Researcher: The target is a DUF2141 domain-containing protein from Alphaproteobacteria: MKLITATAACIFALAVLSNGHAYADQVSLDVRVDNVRPDQGQVRVALYDESTWLGEPVIGQQIDSTGTSVTVRLLAPASGRYGLAAYQDINQDGRLNRNVLGMPSEPTAFSNDAPMNFGPPRFADAALDVSAPSQTVLTLR

The starting design is a 64-residue minibinder: QNYEGFIEIQYKAFLEWAKERGISVDEERARKFFQKYKPKNKEEIEELLKKVVEIKEWMLRQNQ

This is the structural model for those sequences.
Amino acid sequence: MKLITATAACIFALAVLSNGHAYADQVSLDVRVDNVRPDQGQVRVALYDESTWLGEPVIGQQIDSTGTSVTVRLLAPASGRYGLAAYQDINQDGRLNRNVLGMPSEPTAFSNDAPMNFGPPRFADAALDVSAPSQTVLTLR
Amino acid sequence: QNYEGFIEIQYKAFLEWAKERGISVDEERARKFFQKYKPKNKEEIEELLKKVVEIKEWMLRQNQ
């Protein structure tokens, strides 16, 4: 007795998903972070667009605080206007958005030295035009 | 006790503190910060004063 060979041609509906292609036309941005406290947690750097400013980052990277200056590379998904934020996560809670009482207890920096003035920096003050591979510096305070 | 006058005094003192040091203050945001406090007792007043000190220290760091 022979079993019937069931050819399961269950065609999973192809979800023609753009798998693995997240960053066509990416633009490289090298971010140096200065005034780091060595060996105290990680430095976290986040890239935002205007609609996500200081909320969910477009891209985030972290690096161990191995010296007084560290560098990360971010791959912006397209040319555009972006804001950067960095902080040193000494308590390792993973949160950039620390207490709007103006009190990050941990060192923080924003692109263009955008000020925290009774609240988070405004995107317009932090915005960078990212259109070609470039470098920028954030200084923790 | 009437703490509304106290809050207005603290706001104005903060603006003078900043002006004396050439520190730019976003007055709309600053007014909202102070106006949201409605302290009911001395402990809440002390908490506000501690927050004001922390804000001043933070603003001094930003304006070095």

How does it sit on the target?

Modeller: It has three helices but no reliably predicted placement. All structures and binding effects here are computed, not measured.

Researcher: Call the best binder so far the parent sequence. What does leucine in place of its Arg61, in helix 3, do?

Modeller: Arg61 has no contacts that can be assigned. The mutant scores below the parent sequence and is dropped. Its placement is also uncertain, so contacts offer no explanation.

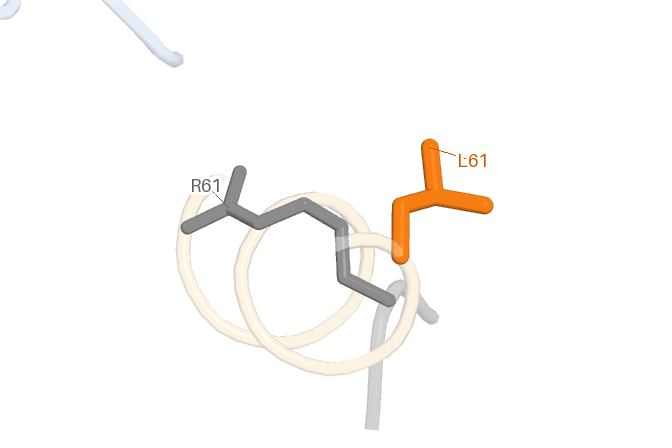
Leucine in place of Arg61, with the old side chain gray and the new orange; target residues, blue in close-ups, are too distant to appear. Here and below, any dashes link polar atoms that lie close in one sampled model; a bond that most other predictions lack is treated as absent in the text.

Researcher: And phenylalanine in place of Met59, in the same helix?

Modeller: Met59 likewise has no assignable partner. Predicted affinity increases, and this becomes the parent sequence. The binder now settles against a target loop, with Phe59 on the target's Asn117 and Phe118. A rigid aromatic ring probably seats Phe118 better than flexible methionine does.

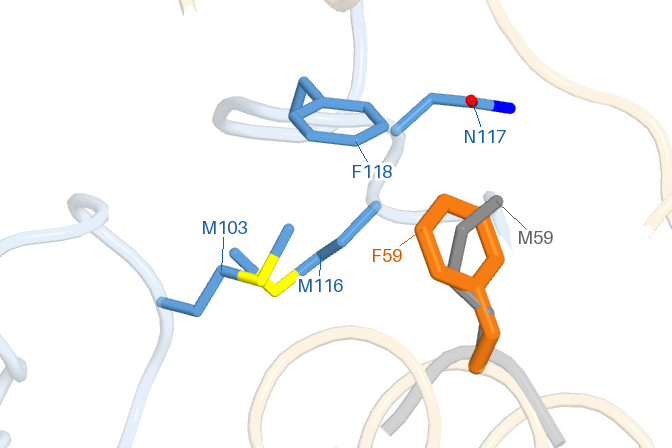
Phenylalanine in place of Met59, with target Met103, Met116, Asn117 and Phe118.

Researcher: What about glutamate in place of Ile55, with glutamine in place of Arg61?

Modeller: In helix 3, Ile55 rests against target Leu101 and Phe118, and Arg61 against target Arg141. This mutant scores far below the parent sequence and loses its defined placement. Burying a charge among hydrophobic groups is a plausible cause, though the swaps aren't separated.

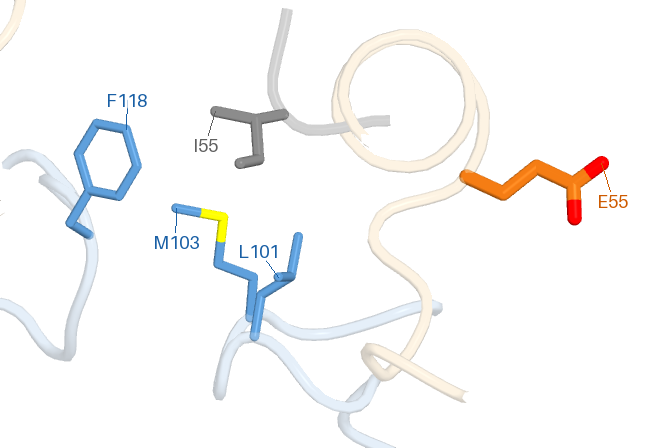
Glutamate in place of Ile55, with target Leu101, Met103 and Phe118.

Researcher: Arginine in place of Lys51, and glutamate in place of Arg61?

Modeller: Lys51, also in helix 3, lies against target Leu101, while Arg61 meets target Arg141. The pair underperforms in silico. No dependable arrangement emerges, so nothing shows the glutamate pairing with Arg141, and either swap could be responsible.

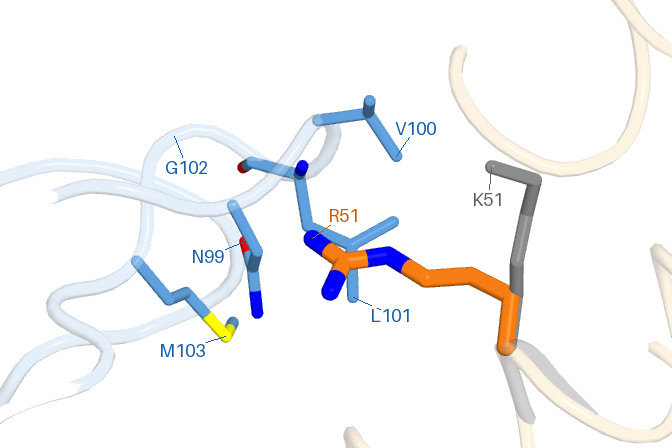
Arginine in place of Lys51, with the target loop from Asn99 to Met103.

Researcher: How does phenylalanine in place of Tyr37 fare?

Modeller: Tyr37, in helix 2, has no consistent contact with the target. Predicted affinity is essentially unchanged, and the parent sequence stays. Phenylalanine makes no lasting contact either, suggesting the hydroxyl matters little.

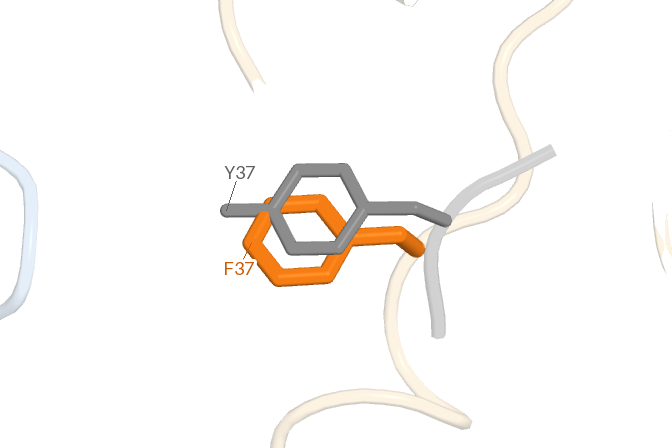
Phenylalanine in place of Tyr37, with no target residue near enough to draw.

Researcher: Proline in place of Val25, together with methionine in place of Gln62?

Modeller: Val25, in the loop after helix 1, touches target Phe118. Gln62, in helix 3, only grazes target Ala114, Pro115, Met116 and Arg141. Predicted affinity decreases, and the placement becomes uncertain. Proline may distort the binder's loop, but methionine could share the blame.

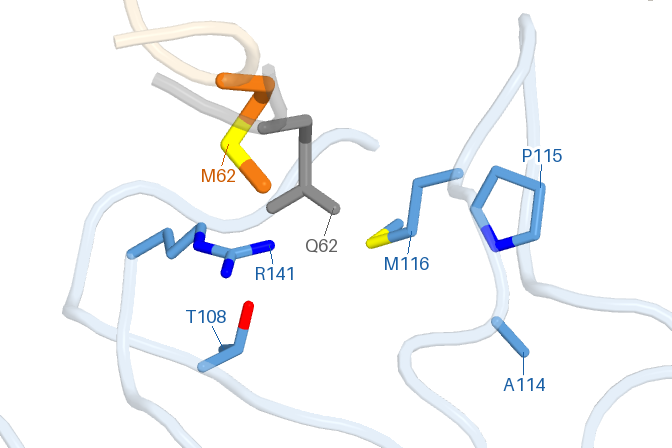
Methionine in place of Gln62, with target Ala114, Pro115, Met116 and Arg141.

Researcher: What happens with tyrosine in place of Glu54?

Modeller: Glu54 brushes target Asn99 and Leu101 from helix 3. The mutant underperforms badly in silico, with no clear docking position. Such light contacts don't explain so large a loss; perhaps the ring crowds the target loop, or the glutamate stabilizes its own helix.

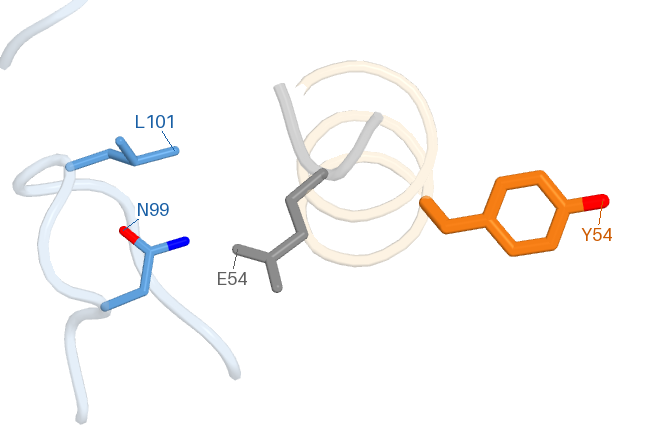
Tyrosine in place of Glu54, with target Asn99 and Leu101.

Researcher: And isoleucine in place of Phe59?

Modeller: Phe59 sits on target Asn117 and Phe118. Predicted affinity decreases sharply, and the binder is no longer reliably placed. Since methionine and isoleucine both trail phenylalanine, hydrophobicity alone seems insufficient here: the broad, flat ring probably matters.

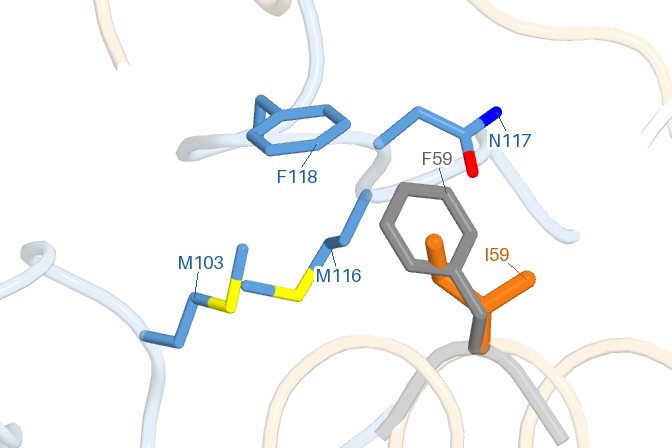
Isoleucine in place of Phe59, with target Met103, Met116, Asn117 and Phe118.

Researcher: Threonine in place of Phe14, plus tyrosine in place of Lys51?

Modeller: Phe14 reaches from helix 1 to target Phe118, and Lys51 meets target Leu101. The mutant scores below the parent sequence, without a settled position. Small, polar threonine may leave a gap beside Phe118, although its effect isn't isolated.

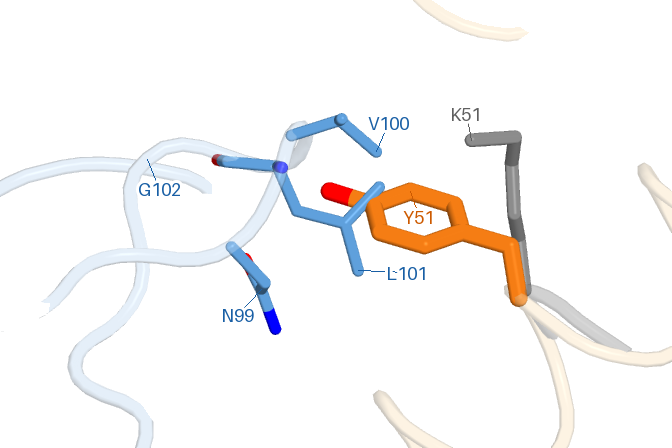
Tyrosine in place of Lys51, with target Asn99, Val100, Leu101 and Gly102.

Researcher: What about asparagine in place of Phe34?

Modeller: Phe34, in helix 2, also presses against target Phe118. Predicted affinity decreases, and the new contacts can't be trusted. A polar amide probably weakens the hydrophobic cluster around Phe118, or the binder's own core.

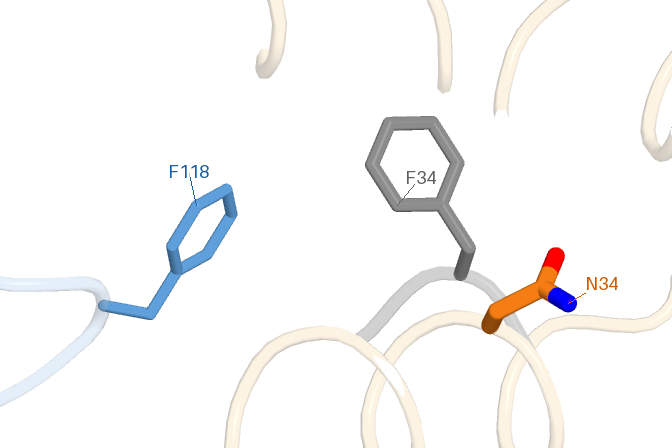
Asparagine in place of Phe34, with target Phe118.

Researcher: Aspartate in place of Ser24, with tyrosine in place of Gln62?

Modeller: Ser24, in the binder's loop, makes a backbone hydrogen bond to target Asn117, and Gln62 skims the target around Pro115 and Arg141. Predicted affinity increases greatly, and both swaps enter the parent sequence.

Asp24 keeps the backbone bond. Tyr62 lies against target Pro115, Met116 and Arg141, hydrogen bonding to Arg141 and the Met116 backbone. Elsewhere, binder Arg29 gains a bond to the backbone of target Gly119, while binder Phe34, Trp58 and Arg61 lose their packing against target Phe118, Pro104 and Arg141, respectively. Tyrosine's combination of ring and hydroxyl may explain the gain, but aspartate could contribute.

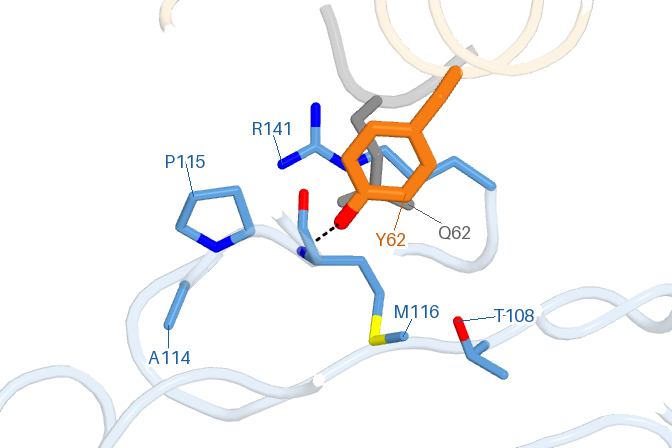
Tyrosine in place of Gln62, with target Ala114, Pro115, Met116 and Arg141.

Researcher: Proline in place of Ala30, and asparagine in place of Glu54?

Modeller: Ala30, in helix 2, touches target Phe118, while Glu54 now grazes target Val100 and Leu101. The mutant scores far below the parent sequence and has no dependable placement. Proline lacks the backbone hydrogen a helix needs and may disrupt this one, though losing Glu54 could also hurt.

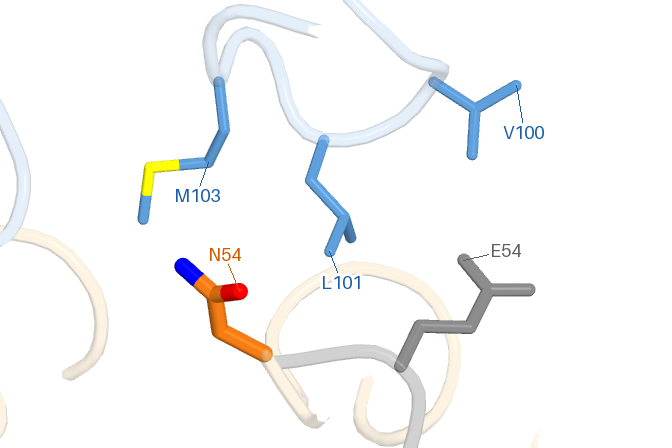
Asparagine in place of Glu54, with target Val100, Leu101 and Met103.

Researcher: How about tyrosine in place of Phe33, with arginine in place of Lys51?

Modeller: Phe33 contacts target Phe118 from helix 2, and Lys51 still meets target Leu101. The pair underperforms heavily in silico, leaving the docking unresolved. A buried hydroxyl could be costly, but both mutants carrying Arg51 lose ground, so neither swap is cleared.

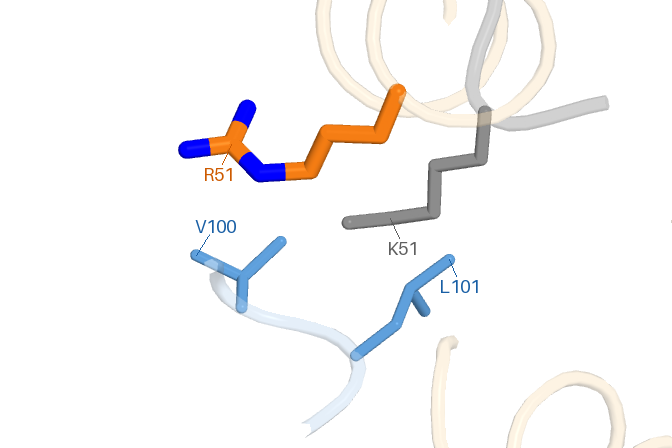
Arginine in place of Lys51, with target Val100 and Leu101.

Researcher: And leucine in place of Tyr37?

Modeller: Tyr37 still has no regular partner on the target. The mutant outperforms the parent sequence in silico and replaces it. Leu37 has no such partner either, so contacts don't explain the gain. As phenylalanine is neutral here, a smaller, nonaromatic side chain may suit the binder's own packing.

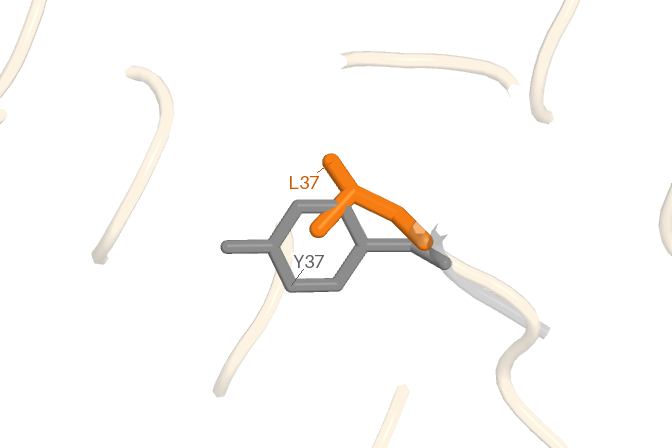
Leucine in place of Tyr37, with no target residue near enough to draw.

Researcher: What does leucine in place of Phe14 do?

Modeller: Phe14 leans on target Phe118. Predicted affinity decreases, so phenylalanine stays. Leucine still reaches Phe118, and binder Asp24 gains a hydrogen bond to target Asn117, but the smaller side chain probably fills the space less well.

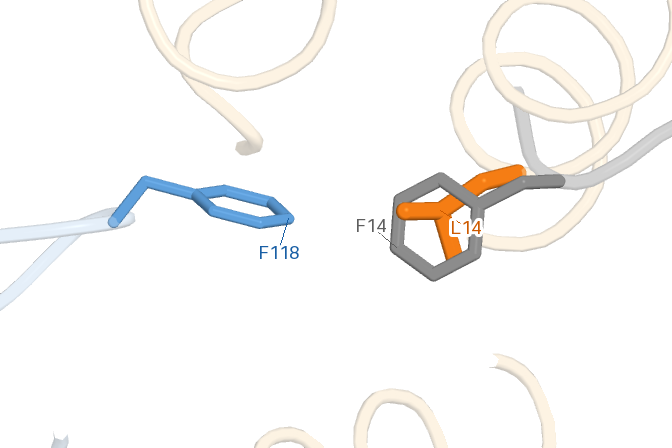
Leucine in place of Phe14, with target Phe118.

Researcher: Asparagine in place of Asp26, plus tyrosine in place of Leu48?

Modeller: Asp26, in the binder's loop, rests on target Asn117, makes a backbone hydrogen bond to it, and forms a salt bridge with target Arg122. Leu48, in helix 3, has no persistent target contact. The mutant scores above the parent sequence, and both swaps are kept.

Asn26 retains the Asn117 contacts without the salt bridge, and Tyr48 finds no steady partner on the target. Binder Arg29 is no longer close to target Arg122, and binder Ile55 leaves target Leu101. Less repulsion between the arginines may help, or Tyr48 may support the fold; the credit can't be divided.

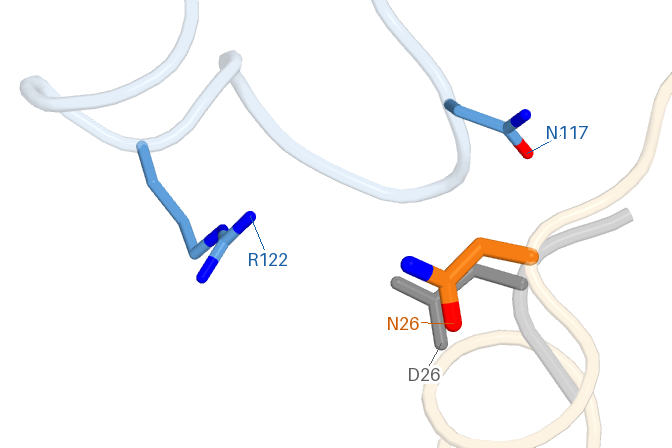
Asparagine in place of Asp26, with target Asn117 and Arg122.

Researcher: What about serine in place of Asp24 and glutamine in place of Tyr62, the starting residues?

Modeller: Asp24 has its backbone bond to target Asn117. Tyr62 covers target Pro115, Met116 and Arg141 and bonds to the Met116 backbone. Predicted affinity decreases steeply, so the parent sequence stands. Ser24 keeps the backbone bond, while Gln62 engages only Arg141, touching it and bonding to its backbone. That points toward tyrosine's broader contact, though the two positions again change together.

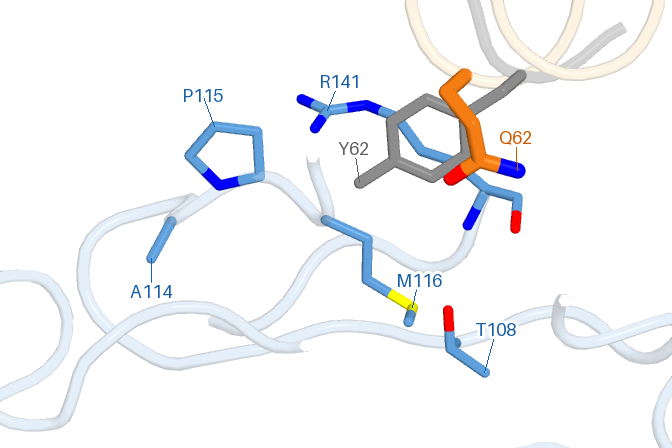
Glutamine in place of Tyr62, with target Ala114, Pro115, Met116 and Arg141.

Researcher: Alanine in place of Arg29?

Modeller: From helix 2, Arg29 hydrogen bonds to the target backbone at Asn117, Gly119 and Pro120, and lies along Phe118 and Gly119. The mutant underperforms in silico. Alanine only brushes Asn117 and Phe118, so arginine's reach and hydrogen bond donors are probably what is missed.

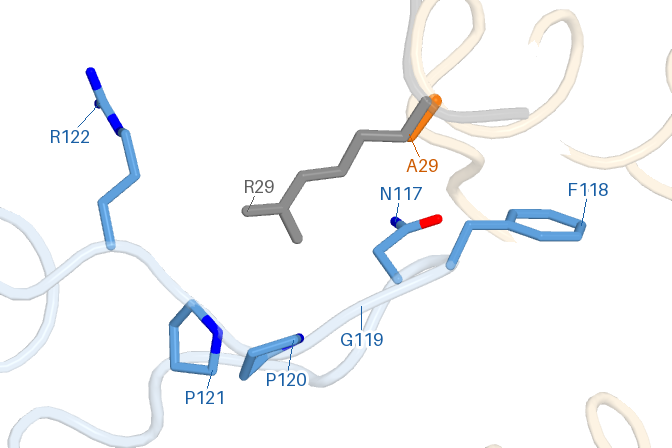
Alanine in place of Arg29, with the target stretch from Asn117 to Arg122.

Researcher: Valine in place of Phe14, with alanine in place of Asp24?

Modeller: Phe14 contacts target Phe118, and Asp24 makes its backbone bond to target Asn117. This mutant scores far below the parent sequence, with no reliable placement. Shrinking position 14 likely hurts, as with leucine, but alanine's share is unknown.

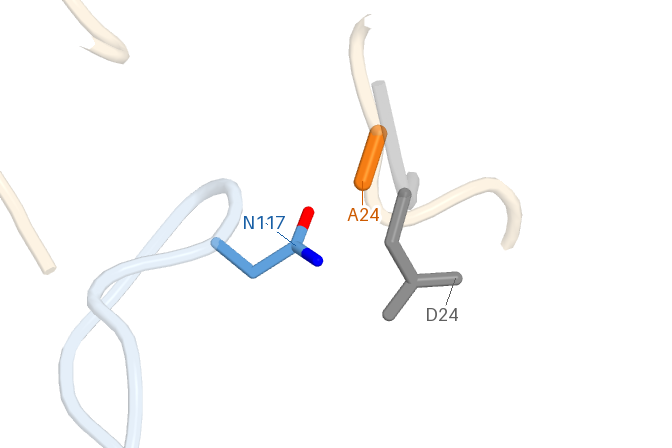
Alanine in place of Asp24, with target Asn117.

Researcher: Which design comes out best overall?

Modeller: The one carrying Asp24, Asn26, Leu37, Tyr48, Phe59 and Tyr62: QNYEGFIEIQYKAFLEWAKERGIDVNEERARKFFQKLKPKNKEEIEEYLKKVVEIKEWFLRYNQ

It scores far above the starting design, and its interface is predicted with confidence.

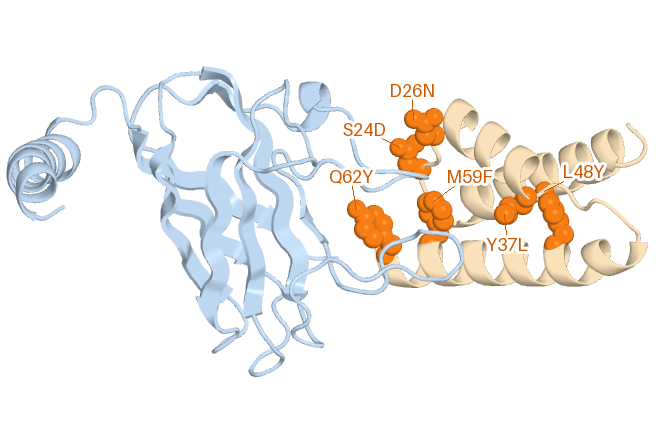
The whole final complex, with the target pale blue, the binder pale orange and side chains that differ from the start as orange spheres.

Researcher: So what does this target want from a binder?

Modeller: The predictions favor a hydrophobic pocket around target Phe118, built from binder Phe14, Val25, Ala30, Phe33, Ile55 and Phe59. Single swaps support aromatic rings at 14 and 59. Beside the pocket, binder positions 24 and 26 make backbone hydrogen bonds to target Asn117, and a long donor, arginine, at 29 holds the target's backbone.

Helix 3 extends the interface, with Lys51 on target Leu101 and Trp58 on target Met103, Pro104 and Met116. Tyrosine at 62, favored together with aspartate at 24, spans target Pro115, Met116 and Arg141. Outside the interface, leucine is preferred at 37.

The predictions argue against shrinking Phe14, Arg29 or Phe59, and against asparagine at 34 or tyrosine at 54. Less certainly, because the evidence comes from paired swaps, they also disfavor arginine at 51 and any charge, hydroxyl or proline in the pocket lining.